# A minibinder against a Paenibacillus DUF2203 family protein

The target was a DUF2203 family protein from Paenibacillus.

Target sequence: MNRRFFTPREANELLPFIREDIVRLQKTKREFVEIALKLREMRITHEQASKEPPEDDLFQMEASMEFLQMEAKTLSDSIRLKGAELKDVDHGLVDFPARINGEEVLLCWKQGEERIEFYHGRDDGFRGRRPIPEGLE

Starting binder: MSLLEELEAIFEETEPYLEEAIKKGVLSPGKIKAFYFLLRAAKRFIKRAENPENNSDFFNAIIENESKRFIKALKKYLKILKKLLE

Predicted starting complex, target first:
């Protein structure tokens, strides 16, 4: 698989598109979970009444979940295609492979941050991130 | 014909069948909502795919795989519409 290495400038240039994809992916995930919970509640209620769930409601809920999964896949692939690594959908954590002083590292962005200003080693994670050295652009 | 072009063609064929099925009253409200959800999802994908990042074999492979999934889903649901309208 081709791995793209970013300068901080290149990663920040992609950030608006990554931010948009993250927001949509989060919404898609919330909609999926909401439908999944309603489906579970419906099945419990109808089991207690010794009835099959309404066919129409099942069709709608299952079809909607299928299409939300397809849309979520498209959005996550879009982020990966840009070369980014999606670390945590819920918290909006995205890493960008980079090299600093010849060492492979990850530029680190968390949703809510205006720019990509931090990096960490692949095994250090978000908690081990440090500011990107000045002059790396 | 590319897979994206095939997907667009099936999308365009599905819309009038859905409209006719609604007009004839052969679709329950839940099925109507599901069909609109499918078409909305497919339209979003088509719009995204029409603005590809250039010429990457990796990008093309992703678009091809996702197009196949949408084509399969639309064909399934178009077949349901056609049967209801027989």
């Amino acid at each position: 698989m081709n791995r793209r290495f970013f300068t901080p400038r290149e990663a920040n240039e992609l950030l608006p598109f990554i931010r948009e994809d993250i927001v949509r992916l989060q919404k898609t995930k919330r909609e999926f979970v909401e439908i999944a919970l309603k489906l579970r509640e419906m099945r419990i209620t109808h089991e207690q009444a010794s009835k099959e769930p309404p066919e129409d409601d099942l069709f709608q809920m299952e079809a909607s979940m299928e299409f939300l999964q397809m849309e979520a896949k498209t959005l996550s692939d879009s982020i990966r295609l840009k070369g980014a690594e999606l670390k945590d959908v819920d918290h909006g954590l995205v890493d960008f492979p980079a090299r600093i002083n010849g060492e492979e590292v990850l530029l680190c962005w968390k949703q809510g941050e205006e720019r990509i200003e931090f990096y960490h080693g692949r095994d250090d994670g978000f908690r081990g991130r440090r500011p990107i050295p000045e002059g790396l652009e | 014909m590319s897979l994206l072009e095939e997907l667009e063609a099936i999308f365009e064929e599905t819309e009038p069948y859905l409209e006719e099925a609604i007009k004839k009253g052969v679709l329950s409200p839940g099925k109507i909502k599901a069909f609109y959800f499918l078409l909305r999802a497919a339209k979003r994908f088509i719009k995204r795919a029409e603005n590809p990042e250039n010429n990457s074999d990796f990008f093309n492979a992703i678009i091809e795989n996702e197009s196949k999934r949408f084509i399969k889903a639309l064909k399934k649901y178009l077949k349901i519409l056609k049967k209801l309208l027989e």

All structures and outcomes described here were computed rather than measured, and remain unverified predictions.

## The two ends and the middle of the interface

The verdict on S28K/F59K was a large drop in predicted binding from the baseline, the best design at any given point. Binder Ser28 had hydrogen-bonded to target Asp56, and binder Phe59 had rested on target Leu81. The mutant had no reliable pose, so the effects of the two lysines could not be separated.

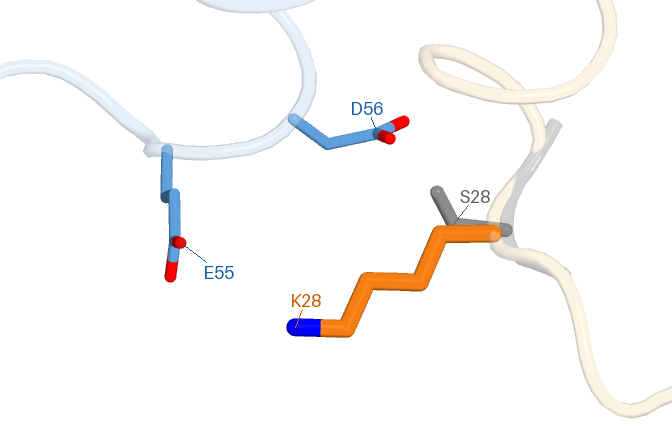
S28K near target Glu55 and Asp56, with the mutant laid onto the earlier pose (old side chain gray, new one orange, target residues blue). Here and below, any dashes link polar atoms that lie close in one sampled model; the description keeps to bonds found in a majority of the models.

The E53N/F70S mutant was predicted to bind less strongly. Binder Glu53 had only grazed target Lys82, whereas binder Phe70 had lain against target Met70. Serine may have been too short to cover the methionine, but the complex could not be modelled with confidence.

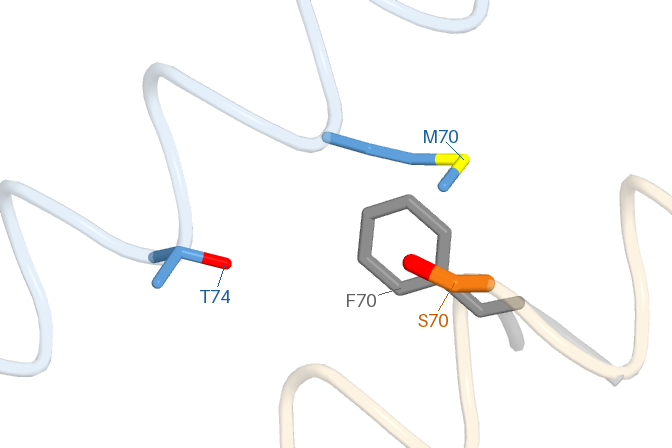
F70S with target Met70 and Thr74.

Predicted binding for F59Y/F70R seemed stronger than for the baseline, and both substitutions were kept. Binder Arg70 preserved the packing on target Met70 and added a hydrogen bond to its backbone, while binder Tyr59 made lighter contact with target Leu81 than phenylalanine had. Arginine's long stem and polar tip plausibly suited this site, although it was not tested alone.

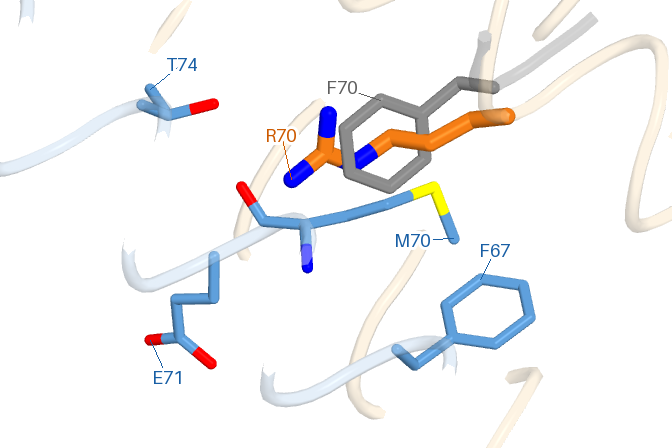
F70R with target Phe67, Met70, Glu71 and Thr74.

Modelled binding after G30T/L38I/E50L/R69F improved, and this mutant became the baseline. Binder Thr30 traded glycine's backbone hydrogen bond to target Asp56 for packing on Asp56 and Gln60. Binder Ile38 covered target Ala63 and Phe67 as leucine had, and position 50 stayed clear of the target. Binder Phe69 brushed target Met70 and removed a positive charge from beside target Lys73. The added packing or the relief of repulsion could have helped.

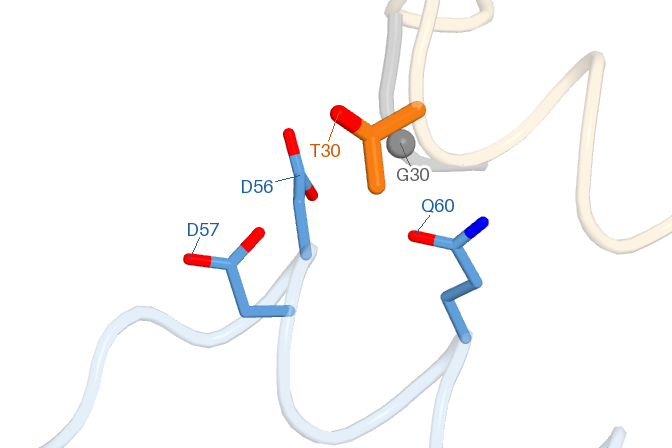
G30T with target Asp56, Asp57 and Gln60.

## Around target Lys73, Thr74 and Asp77

The takeaway for F37I/E66S was that predicted binding deteriorated. Binder Ile37 lay on target Phe67, where phenylalanine had reached Ser64 and Leu68. Binder Glu66 had formed a salt bridge with target Lys73 and a hydrogen bond with Thr74, despite sitting near the like-charged Asp77; serine scarcely reached Lys73 or Asp77. Both smaller side chains apparently gave up useful contacts.

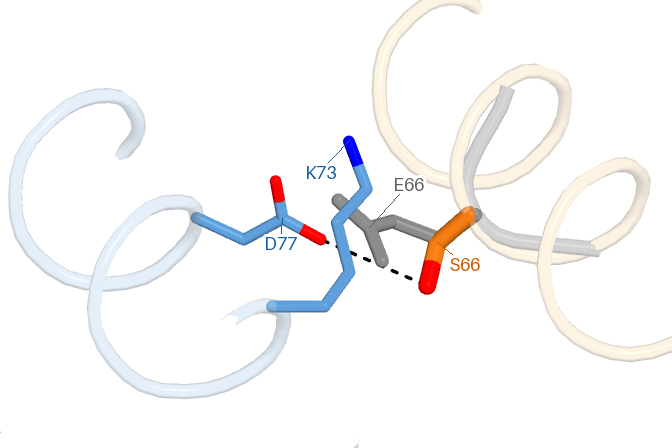
E66S with target Lys73 and Asp77, the old binder laid onto the new pose.

For K31N/E66R, the computed verdict was much weaker binding. Binder Lys31 had paired with target Glu55 and Asp56 and leaned on Phe59. Asparagine lacked its charge and reach, and binder Arg66 would have brought a positive charge toward target Lys73. Either could have mattered, but no dependable pose emerged.

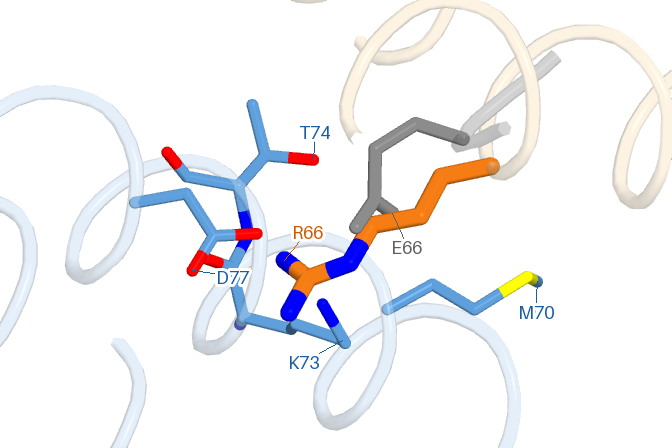
E66R near target Met70, Lys73, Thr74 and Asp77, with the mutant laid onto the earlier pose.

The I62F/E66N mutant was predicted to bind more strongly and was carried forward. Binder Ile62 had packed only on target Leu81, but phenylalanine spread across Thr74, Asp77, Ser78 and Leu81. Binder Asn66 gave up the salt bridge to target Lys73 and hydrogen-bonded to Thr74 and Asp77. A neutral amide thus turned an apparent repulsion into a partnership, though the gain belonged to the two substitutions together.

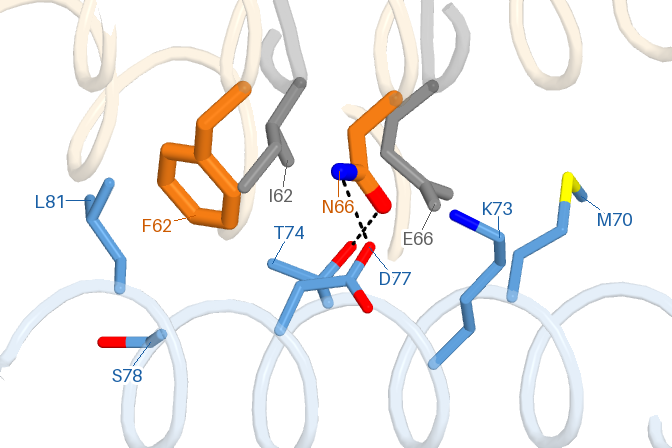
E66N and I62F with target Met70, Lys73, Thr74, Asp77, Ser78 and Leu81.

## Target Phe67 and the surface toward Asp56

Binding strength for A41G/N65S seemed far below the baseline in the model. Binder Ala41 had packed on target Phe67, which glycine hardly touched, and binder Phe37 lost its hold on target Ser64 and Leu68. Binder Ser65 gained a hydrogen bond to target Lys73, where asparagine had made no lasting contact. Glycine may have left a gap and loosened the helix.

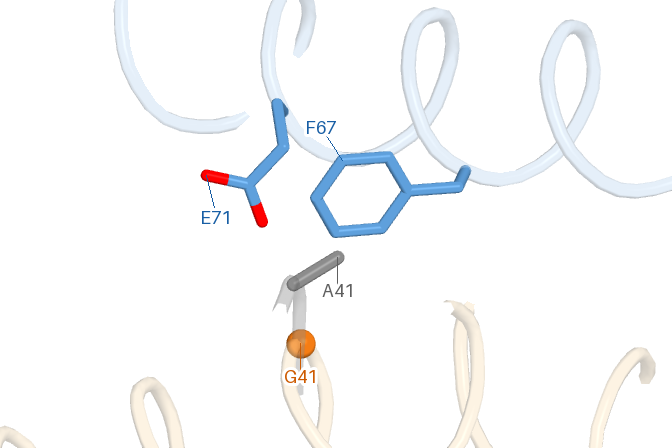
A41G with target Phe67 and Glu71.

Predicted binding after T30S/K31R/F45R/Y77H was sharply reduced, and the pose became uncertain. Binder Thr30 and Lys31 had engaged the patch around target Asp56, and binder Phe45 had covered target Thr74. Binder Tyr77 had packed on target Phe59, Ala63 and Phe67 while hydrogen-bonding to Glu66. With so much altered, no single cause could be identified.

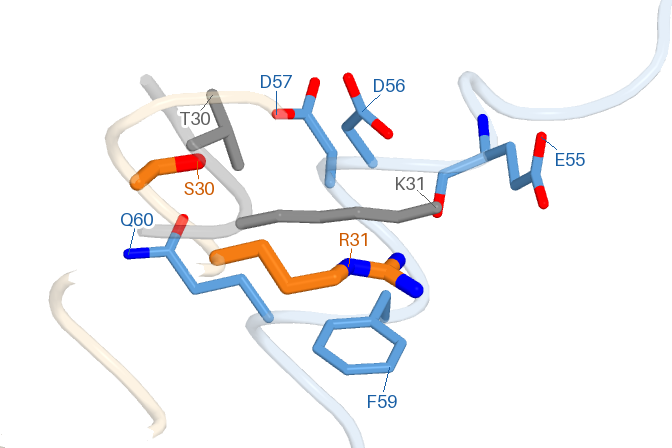
K31R and T30S near target Glu55, Asp56, Asp57, Phe59 and Gln60, with the mutant laid onto the earlier pose.

The takeaway for F58T/R70F/K76R/Y77H was a steep decline in expected binding. Binder Thr58 left target Asn2 and grazed Leu81, while binder Arg76 preserved the salt bridge to target Glu66. Binder Phe70 packed on target Phe67 and Met70 but lost arginine's hydrogen bonds to Met70 and Thr74. Of tyrosine's partners, binder His77 retained only target Phe59. The losses at positions 70 and 77 offered the likeliest explanation.

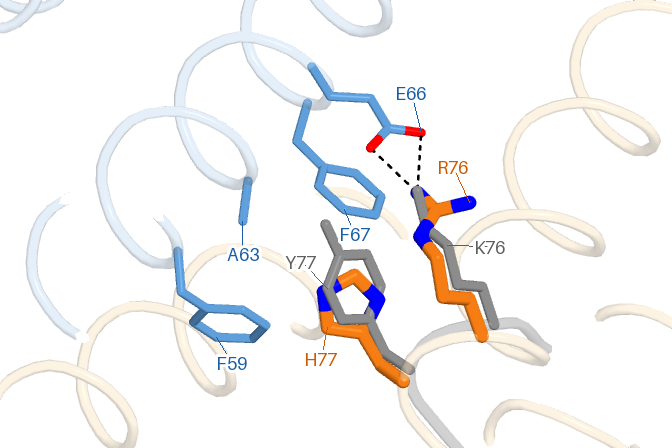
Y77H and K76R with target Phe59, Ala63, Glu66 and Phe67.

## The rim of the interface

The verdict on S28D/K33R/N54H/F62L was far poorer predicted binding. Binder Asp28 replaced a hydrogen bond to target Asp56 with a meeting of like charges. Binder Leu62 kept target Asp77 and Leu81 but fell short of Thr74 and Ser78. Binder Arg33, like lysine, only skimmed target Gln60, and binder His54 made a faint new contact with target Leu14. Repulsion and reduced coverage may both have contributed.

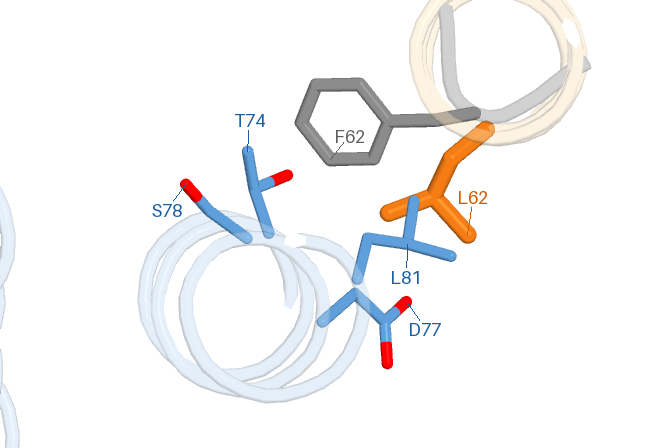
F62L with target Thr74, Asp77, Ser78 and Leu81.

The F35I/I80V mutant was expected to bind much less strongly. Binder Ile35 still packed on target Phe59, and binder position 80 still just brushed it, so local contacts did not explain the drop. Nearby, binder Ala34 and Phe37 lost target Gln60 and Ser64, respectively, hinting at a shift of their helix.

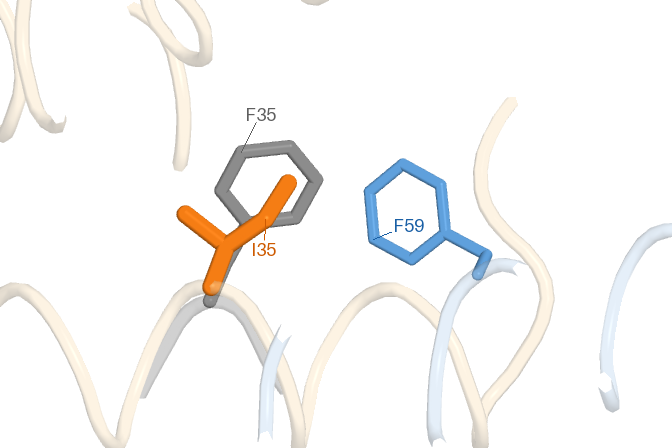
F35I with target Phe59, the old binder laid onto the new pose.

Predicted binding for F58A/N65S seemed about level with the baseline, which was retained. Binder Ala58 gave up the packing on target Asn2 and barely reached Leu81, while binder Ser65 just touched target Lys73. The ring at position 58 therefore looked dispensable. Tolerance of N65S here also pointed to glycine as the likely liability in A41G/N65S.

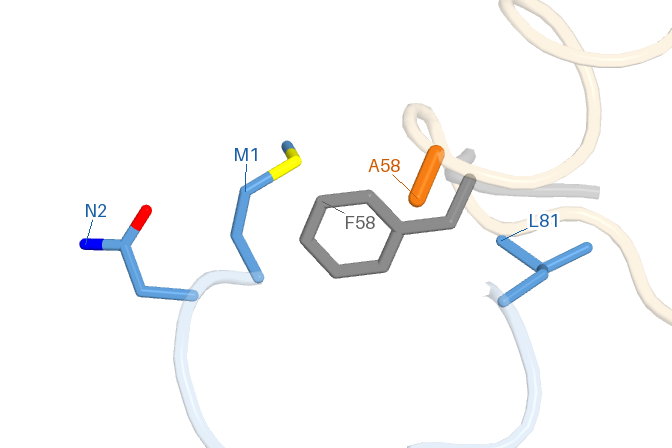
F58A with target Met1, Asn2 and Leu81.

## The central face of the target helix

Modelled binding after A41G/A73I was greatly reduced. Binder Gly41 again lost close packing on target Phe67. Binder Ala73 had also rested on that ring, but isoleucine lay against target Glu66 and Met70 instead. The salt bridge from binder Arg48 to target Asp21 disappeared, as did the packing of binder Phe45 on target Thr74. The alanines may have been the right size to seat the helices closely.

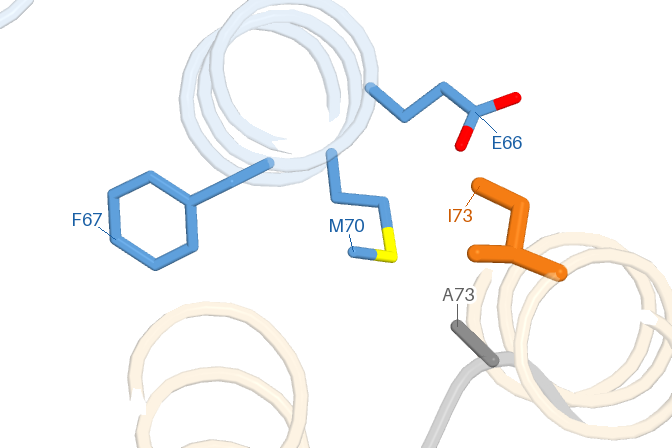
A73I with target Glu66, Phe67 and Met70.

The takeaway for F37L/A73I was that expected binding worsened. Binder Leu37 moved from target Ser64 and Leu68 to Phe67, as Ile37 had, and binder Ile73 again met target Glu66 and Met70. Binder Phe45 and Arg48 suffered the same losses as in the previous mutant, suggesting an effect on the fit well beyond the substituted sites.

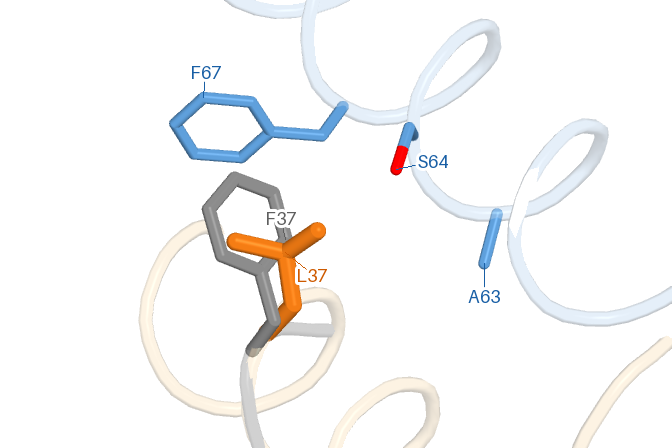
F37L with target Ala63, Ser64 and Phe67, the old binder laid onto the new pose.

For F35D/F37H, the computed verdict was much weaker binding, with no trustworthy pose. The binder's two phenylalanines had covered target Phe59, Ser64 and Leu68. A carboxylate and a polar ring were probably poor partners for this largely nonpolar surface.

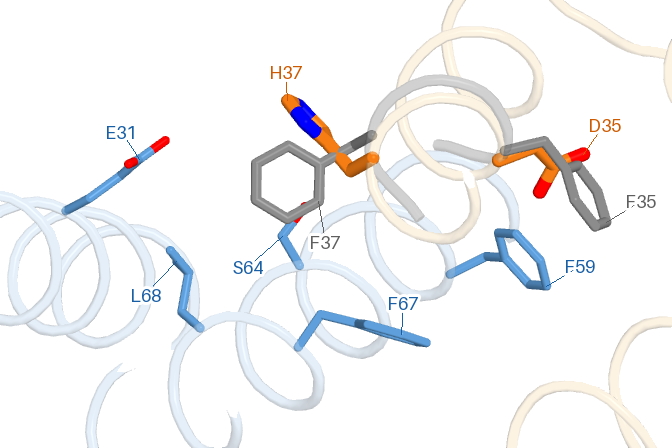
F37H and F35D near target Glu31, Phe59, Ser64, Phe67 and Leu68, with the mutant laid onto the earlier pose.

## Polar contacts and their aromatic neighbours

The Y59V/N66D mutant was predicted to bind far less strongly. Valine shortened the binder side chain that had lain on target Leu81. Binder Asp66 replaced the amide bonded to target Thr74 and Asp77 with a negative charge, presumably repelling Asp77. No reliable pose was available to check this reading.

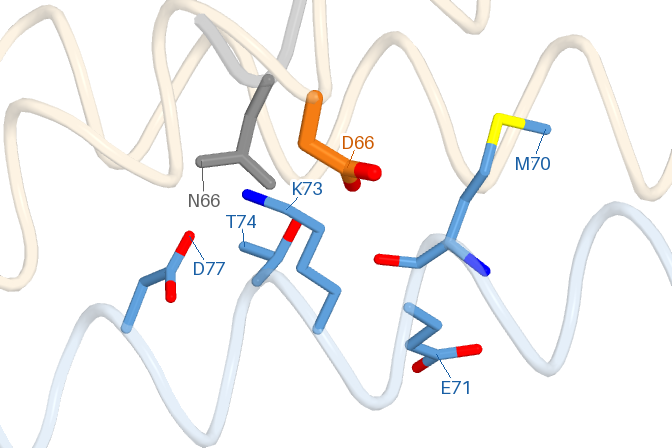
N66D near target Met70, Glu71, Lys73, Thr74 and Asp77, with the mutant laid onto the earlier pose.

Computed binding for R44Q/F58Y/N66S/R70A seemed much lower than for the baseline, and the binder could not be placed confidently. Binder Arg44 had formed a salt bridge with target Glu71, and binder Asn66 and Arg70 had supplied hydrogen bonds around target Thr74. Stripping this network probably mattered more than changing the ring of binder Phe58, beside target Asn2.

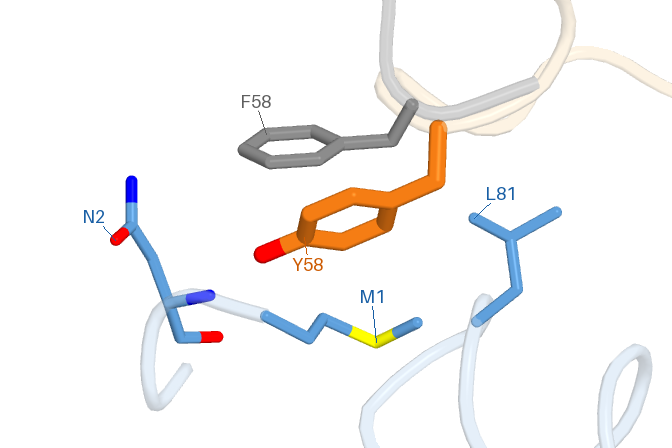
F58Y near target Met1, Asn2 and Leu81, with the mutant laid onto the earlier pose.

Predicted binding after E15K/Y36R/F37L/F69L was reduced. Binder positions 15 and 36 made no stable target contact before or after, and binder Leu69 kept phenylalanine's packing on target Met70 and Lys73. Binder Leu37 once more exchanged target Ser64 and Leu68 for Phe67, while binder Phe45 and Arg48 lost target Thr74 and Asp21. The recurring pattern implicated position 37, although it was never changed alone.

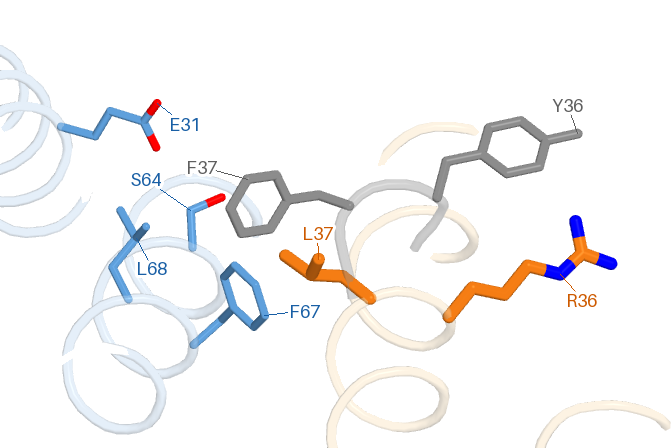
F37L and Y36R with target Glu31, Ser64, Phe67 and Leu68.

## The interface as a whole

The best design was the baseline established by I62F/E66N, which also carried F59Y/F70R and G30T/L38I/E50L/R69F. It had a confidently modelled interface and was predicted to bind far better than the starting binder.

Final binder: MSLLEELEAIFEETEPYLEEAIKKGVLSPTKIKAFYFILRAAKRFIKRALNPENNSDFYNAFIENNSKFRIKALKKYLKILKKLLE

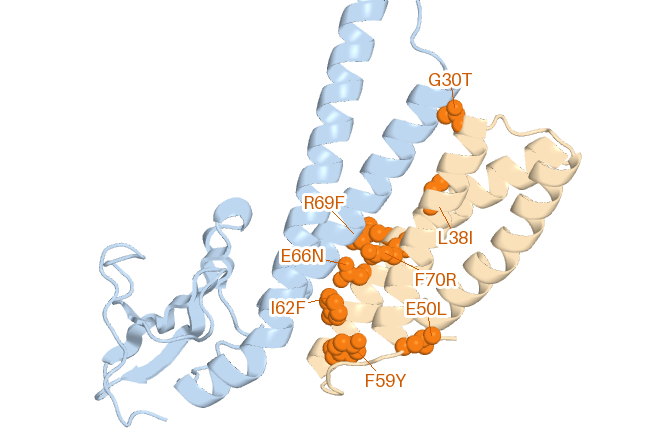
The final complex, with the target pale blue, the binder pale orange and side chains that differ from the start shown as orange spheres.

Although substitutions were only tested in groups, the predictions favored a binder that covered the target's long helix with closely fitted side chains. These included aromatic rings at binder positions 35 and 77 against target Phe59, at 37 against Ser64 and Leu68, at 45 against Thr74, and at 59 and 62 around Leu81. Target Phe67 was best met by binder Ile38 and Tyr77, with small alanines at 41 and 73.

Among polar contacts, the models favored a neutral amide at binder position 66 for target Thr74 and Asp77, and arginine at 70 to combine packing on Met70 with hydrogen bonds. Binder Ser28, Thr30 and Lys31 suited the acidic patch around target Asp56, while binder Arg44, Arg48 and Lys76 paired with target Glu71, Asp21 and Glu66, respectively. Binder positions 58 and 65 appeared tolerant.

The predictions argued against negative charge facing target Asp56 or Asp77, and positive charge beside target Lys73. In the binder, they disfavored glycine at 41, added bulk at 73, and smaller replacements for the rings at 35, 37, 62 and 77.